# Nanobody side chains against the halobacterial output domain-containing protein

The target is the halobacterial output domain-containing protein.

Target sequence, possibly a single domain: MSPSSPTSSANARSYAVIEAVATEMDVHPTELPEKLYDVVDPGSLDSLFANKTPTDGTVTFTYCDYTVTVTANGDVSLE

Starting nanobody, numbered sequentially along the chain: QVQLVESGGGLVQAGGSLRLSCAVSGRVSDSMSFGWFRQAPGKEREFVAGIAGRRQVTYVADSAKGRFTISRDNAKNSVYLQMDSLKPEDTALYYCAADTGDGPRLRFEPSDYDYWGQGTQVTVSS

Folding the sequences together gives this model.
């Protein structure tokens, strides 16, 4: 986790995803086998929920061999 | 440079299912992003679901959550919207749209999409 990067977008869902996957794999985020930006644009992932878009729904993708689901309330689920 | 043709619409009873197809032709790449939008009479076109970039990140509107699934078959150059548990309020003209920009950006506004199909009508009777 990097609390020293506290921009509004930086406290957002992209950091939560990286942290959740790194924690599940028991590695430091820099040791993850994929970079998040190769999967999804972190800025648009962060802004999805910051703008109160009509998609108060979900985003789903595969990252580091986990199926990741991110919801509007900030929950990150791994499978 | 990209052409989109929707099909699979029709009349269905509430609680039923439909699968919409979007045939994509022209300059198609696996880094493209697609969305499904819908427009009911007298309403603005609204986002339903999207699939973004080479990794096929999916995202759905709250109104479609748990009921609709977007997918892409690169071998068939097709995008699909599986619609389950249909409700009368899902009645609309459904459009497929494409964004040829770089990167897997999550796009929600009609103005974010460069190419559009003609639409396919979905009518859900009570």
């Amino acid at each position: 986790m990097s609390p020293s990067s506290p921009t509004s977008s930086a406290n957002a869902r992209s950091y939560a995803v990286i942290e959740a996957v790194a924690t599940e794999m028991d590695v430091h985020p820099t040791e993850l086998p994929e970079k998040l930006y190769d999967v999804v644009d972190p800025g648009s992932l962060d802004s999805l929920f910051a703008n109160k878009t009509p998609t108060d729904g979900t985003v789903t993708f595969t990252y580091c061999d986990y199926t990741v689901t991110v919801t509007a309330n900030g929950d990150v689920s791994l499978e | 440079q990209v052409q989109l043709v929707e099909s699979g619409g029709g009349l269905v009873q509430a609680g039923g299912s439909l699968r919409l197809s979007c045939a994509v032709s022209g300059r198609v790449s696996d880094s493209m992003s697609f969305g499904w939008f819908r427009q009911a009479p007298g309403k603005e076109r609204e986002f339903v679901a999207g699939i973004a970039g080479r990794r096929q990140v999916t995202y759905v509107a709250d109104s479609a959550k748990g009921r609709f699934t977007i997918s892409r078959d690169n071998a068939k150059n097709s995008v699909y919207l599986q619609m389950d548990s249909l409700k009368p309020e899902d009645t609309a003209l459904y459009y497929c749209a494409a964004d040829t920009g770089d990167g897997p950006r999550l796009r929600f506004e009609p103005s974010d999409y460069d190419y559009w199909g003609q639409g396919t009508q979905v009518t859900v009777s009570s």

All structures and binding outcomes here are computed predictions, with no measurements behind them.

## CDR3 and the target helix

Is the binder swap Phe108Arg neutral for predicted binding? No, it is highly detrimental, and the starting design remains the baseline, meaning the best design so far. Phe108, in the binder's CDR3 loop, rests against target Leu48, Thr53 and Thr55. With arginine, the candidate has no reliable docked position, perhaps because a long, charged side chain is poorly suited to lying beside the helix's nonpolar Leu48.

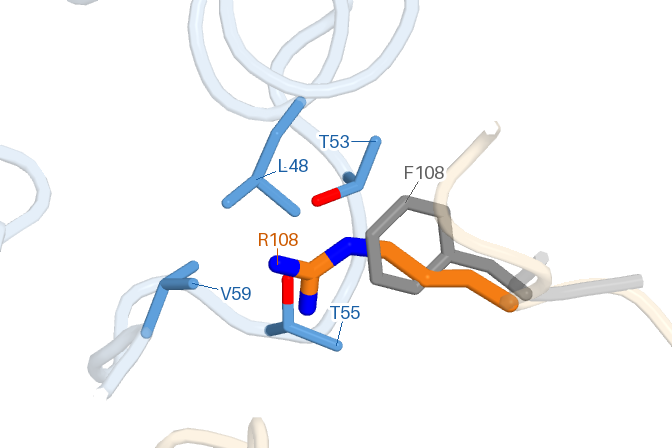
Phe108Arg is overlaid on the earlier pose, with the old side chain in gray, the new one in orange and target Leu48, Thr53, Thr55 and Val59 in blue. Only one of the repeated predictions is pictured each time, with dashes for its possible hydrogen bonds; the description keeps to bonds found in a majority of the models.

Does Leu106Ile leave the target bound more firmly than the baseline does? No, the prediction is much weaker binding. Binder Leu106, also in CDR3, nestles among target Val40, Ser44, Leu45 and Val59, and its backbone hydrogen-bonds to Ser44. Isoleucine is just as large and similarly hydrophobic, yet gives no convincing complex. Its branch lies closer to the backbone, which suggests that shape matters in this pocket.

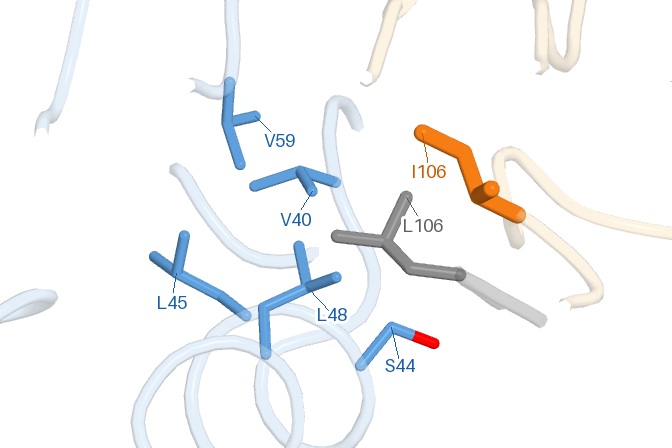
Leu106Ile is shown among target Val40, Ser44, Leu45, Leu48 and Val59.

Gain, loss or no change from Leu106Tyr? A large predicted loss. Leucine fits between the target's helix and strand, whereas the tyrosine candidate cannot be placed with confidence. A rigid ring with a polar hydroxyl may be too much for this mostly nonpolar space.

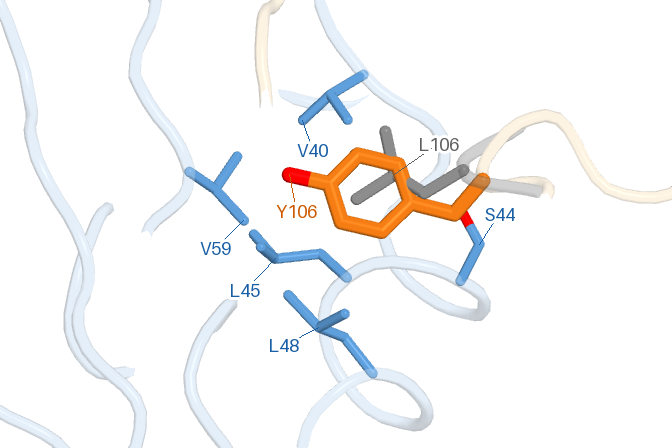
Leu106Tyr is overlaid on the earlier pose beside target Val40, Ser44, Leu45, Leu48 and Val59.

## CDR2 and the acidic patch

Can the Arg55Leu candidate out-bind the baseline? No, it is predicted to fall short. Binder Arg55 in CDR2 forms a salt bridge with target Glu34, leans on Val39 and hydrogen-bonds to the backbone of Thr62. Leucine's side chain can supply neither polar interaction, a likely reason that no dependable binding arrangement emerges.

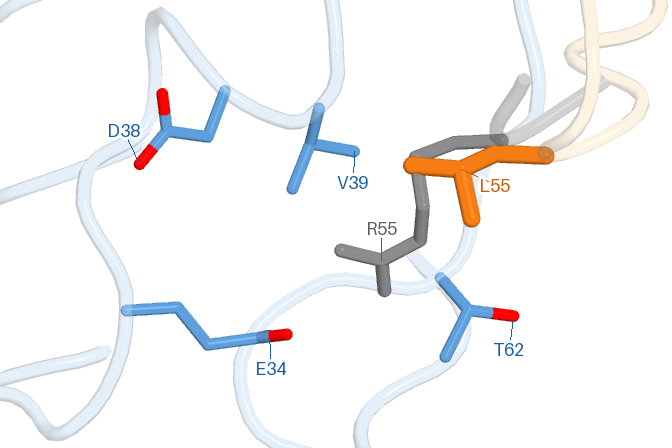
Arg55Leu is shown with target Glu34, Asp38, Val39 and Thr62.

## CDR3 beside target Asp41

Does Pro104Ala hurt binding? Yes, modelled binding suffers badly. Binder Pro104 sits against target Val39 and Val40 and makes a backbone-to-backbone hydrogen bond with Asp41. Alanine could in principle keep that bond, but the candidate's placement becomes uncertain, so the contacts leave the cause open.

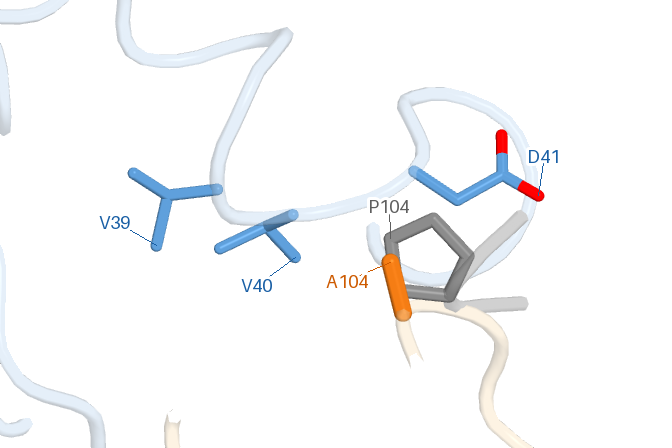
Pro104Ala is shown with target Val39, Val40 and Asp41.

Does Pro104Asn cost anything in binding to the target? No, it gains predicted binding and becomes the new baseline. Binder Asn104 keeps the backbone bond to target Asp41, lies against Val40 and Asp41, and adds a hydrogen bond to the backbone of Tyr37. The amide's bonding may help, though asparagine also allows backbone shapes that proline and alanine disfavor.

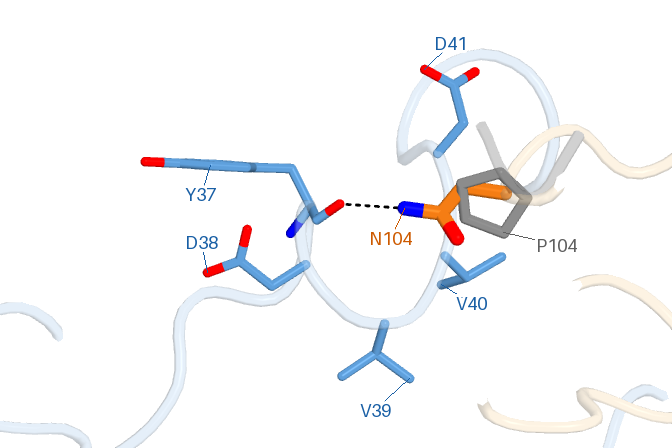
Pro104Asn is shown with target Tyr37, Asp38, Val39, Val40 and Asp41.

## The periphery and the pocket

Is Asp30Ser a neutral change as far as binding goes? No, it is predicted to be strongly detrimental. Binder position 30 lies in CDR1, and neither aspartate nor serine makes a lasting contact with the target. The contacts do not explain this result.

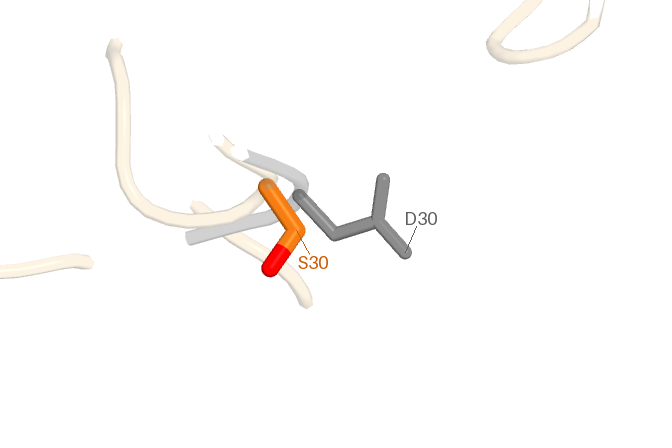
Asp30Ser is shown with no target residue near enough to draw.

Is the target held more firmly with Leu106Phe? No, far less firmly in the prediction. Binder leucine's fit against target Val40, Ser44, Leu45 and Val59 gives way to an unsettled complex. Phenylalanine lacks tyrosine's hydroxyl and still fares poorly, which points to the ring's bulk or shape.

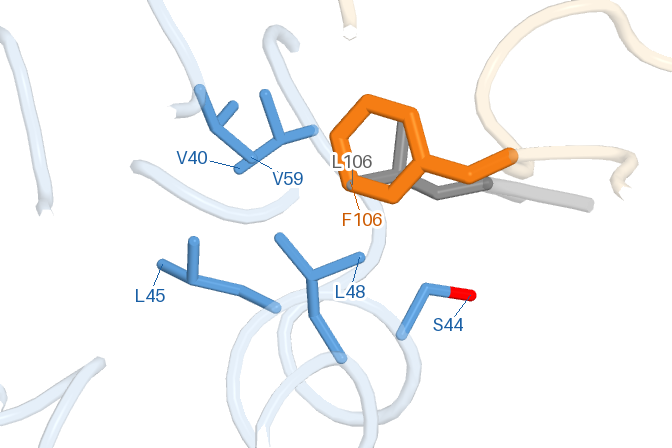
Leu106Phe is shown among target Val40, Ser44, Leu45, Leu48 and Val59.

Gain, loss or no change from Glu109Asp? Essentially no change in computed binding, so the baseline keeps glutamate. Binder Glu109 in CDR3 only grazes target Pro54, and the shorter aspartate has no consistent partner. That light touch appears to contribute little.

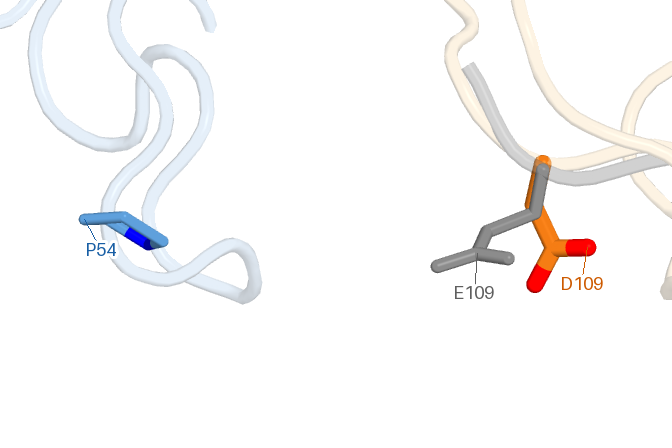
Glu109Asp is shown near target Pro54.

## CDR2 and CDR3 around target Leu48

Can the Tyr59Asn candidate out-bind the baseline? No, its predicted binding falls far short. Binder Tyr59 in CDR2 covers target Leu48 and Val59, while the asparagine candidate finds no trustworthy pose. A small polar amide is probably a poor substitute for a ring across these hydrophobic side chains.

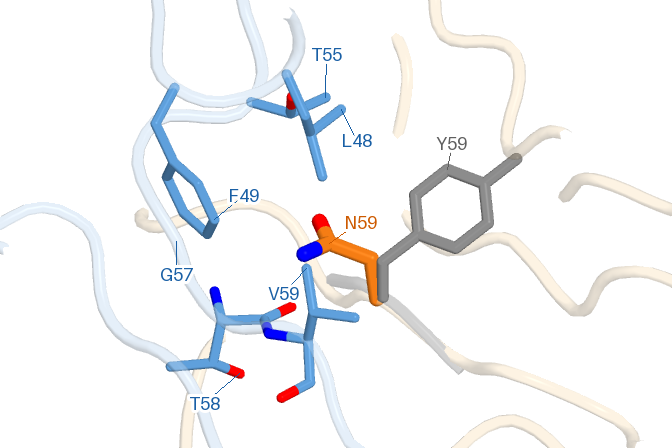
Tyr59Asn is overlaid on the earlier pose near target Leu48, Phe49, Thr58 and Val59.

Does Phe108Thr hurt binding? No, it is predicted to help, and it joins Asn104 in the baseline. Binder Phe108 contacts target Leu48, Thr53, Pro54 and Thr55, whereas threonine merely brushes Leu48. Lost contacts do not by themselves explain a gain. Taken with the arginine result, this suggests that the site prefers a compact, uncharged residue.

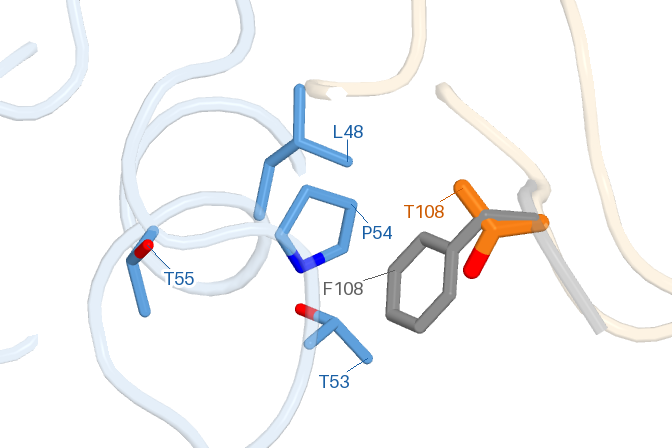
Phe108Thr is shown with target Leu48, Thr53, Pro54 and Thr55.

Does Tyr59Asn cost anything when the baseline carries Thr108? Yes, much of the predicted binding is lost again. Binder Tyr59 still rests on target Leu48 and Val59, and its replacement again leaves the docking uncertain. The preference for tyrosine over asparagine holds with either phenylalanine or threonine at binder position 108.

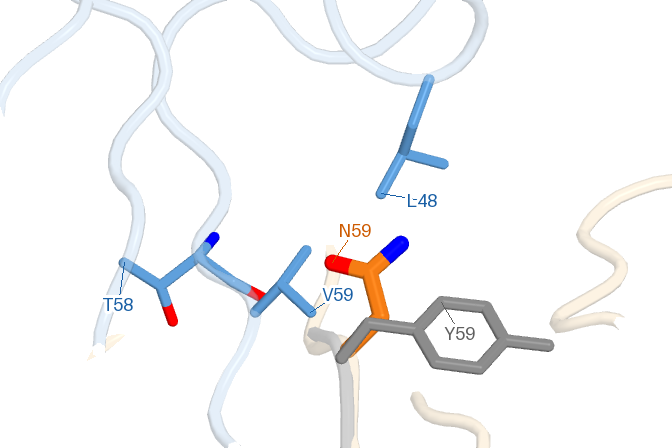
Tyr59Asn is overlaid on the earlier pose near target Leu48, Thr58 and Val59.

## Across the target's loop, helix and strand

Is Arg105Thr neutral for binding? Yes, it is about neutral in the prediction, and arginine stays. Binder Arg105 in CDR3 lies against target Asp41 and forms a salt bridge with it, while threonine only skims Asp41 and Ser44. The bridge seems dispensable, possibly because water competes well for both charges.

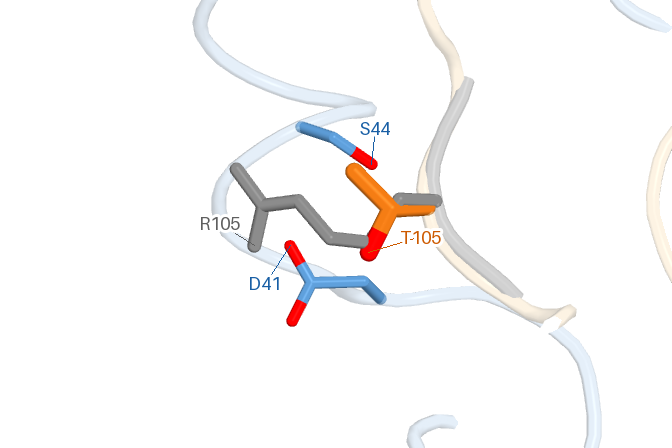
Arg105Thr is shown with target Asp41 and Ser44.

Does Leu106Arg give a firmer hold on the target than the baseline has? No, the modelled hold is far weaker. In this baseline, binder Leu106 touches target Val40, Ser44, Leu45, Leu48 and Val59 and retains its backbone bond to Ser44. Arginine yields no credible complex, plausibly because it brings both extra length and a charge into a hydrophobic pocket.

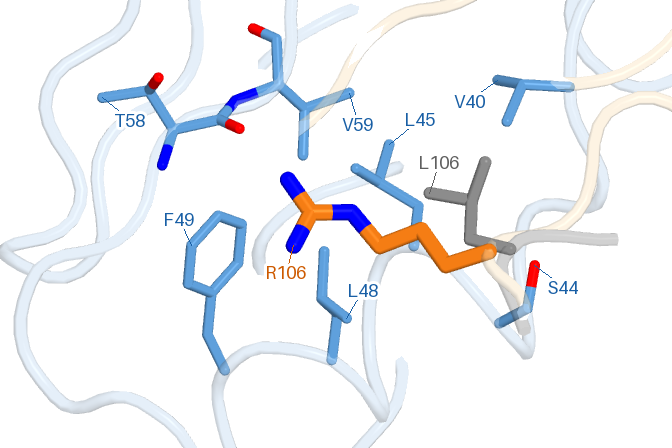
Leu106Arg is overlaid on the earlier pose among target Val40, Ser44, Leu45, Leu48 and Val59.

Gain, loss or no change from Tyr59Trp? A predicted loss, though smaller than with asparagine. Binder Trp59 reaches the same target residues as tyrosine, Leu48 and Val59, so the contacts alone do not account for it. The larger ring system may fit less well.

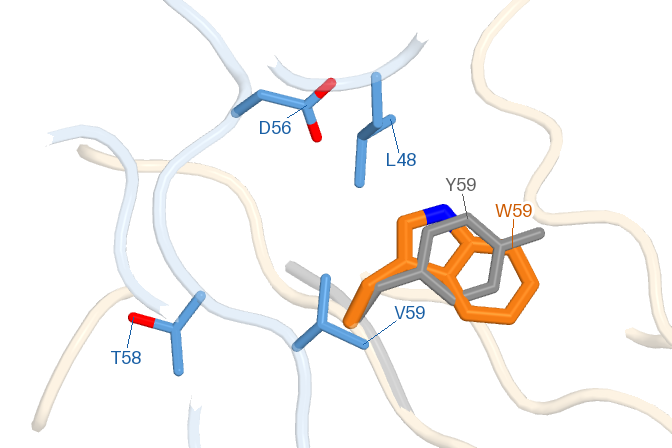
Tyr59Trp is shown with target Leu48, Asp56, Thr58 and Val59.

Can the Asn104Gly candidate out-bind the baseline? No, it roughly ties in predicted binding, and asparagine stays. Binder Asn104 here hydrogen-bonds to the backbones of target Tyr37 and Asp38 and lies against Val39, Val40 and Asp41. Glycine keeps only the backbone-to-backbone bond with Asp41, while binder Thr58 gains a hydrogen bond to the backbone of target Thr60.

The amide's bonds therefore look unnecessary, or are offset by the new one. Glycine and asparagine both readily adopt backbone angles that alanine and proline resist, which may be what this position rewards.

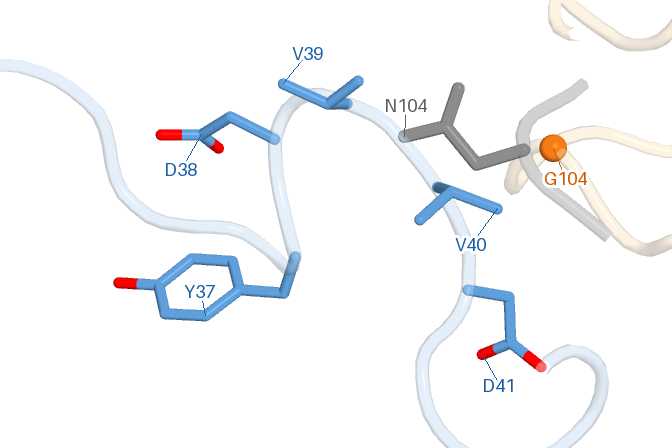
Asn104Gly is shown with target Tyr37, Asp38, Val39, Val40 and Asp41.

## The whole interface

The best design overall is Pro104Asn/Phe108Thr. It is predicted to bind far better than the starting nanobody, and its interface is modelled with moderate confidence.

Final sequence: QVQLVESGGGLVQAGGSLRLSCAVSGRVSDSMSFGWFRQAPGKEREFVAGIAGRRQVTYVADSAKGRFTISRDNAKNSVYLQMDSLKPEDTALYYCAADTGDGNRLRTEPSDYDYWGQGTQVTVSS

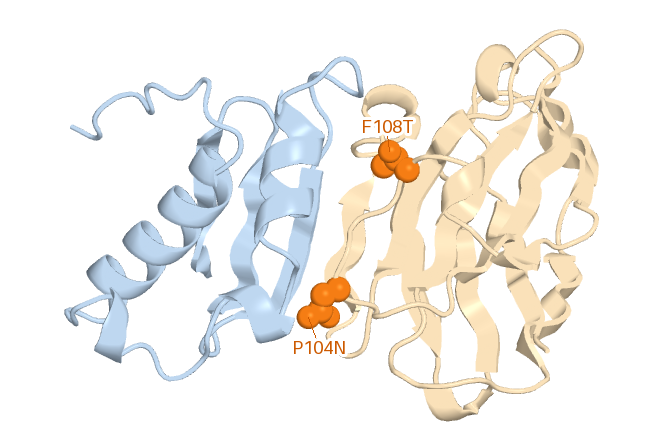
The final complex shows the target in pale blue and the binder in pale orange, with the Pro104Asn/Phe108Thr side chains as orange spheres.

## What this target wants from a binder

The predictions favor closely fitted cover for the hydrophobic surface formed by target Val40, Leu45, Leu48 and Val59. On the binder, that means leucine at 106 and tyrosine at 59. They also favor arginine at 55 opposite target Glu34, asparagine or glycine at 104 with a backbone bond to target Asp41, and the compact threonine at 108. Binder positions 105 and 109 tolerate the swaps tried.

Binder Thr58 and Val60 pair backbone to backbone with the target strand at Thr60 and Thr58, respectively, and binder Val57 rests on target Val39, Val40 and Phe61. No swap tests these contacts, or the like-charge approach of binder Asp62 to target Asp56.

In the binder, the predictions argue against isoleucine, aromatic rings or arginine at 106, asparagine or tryptophan at 59, leucine at 55, alanine at 104 and arginine at 108. They also favor keeping Asp30 over serine, even though it has no steady partner on the target.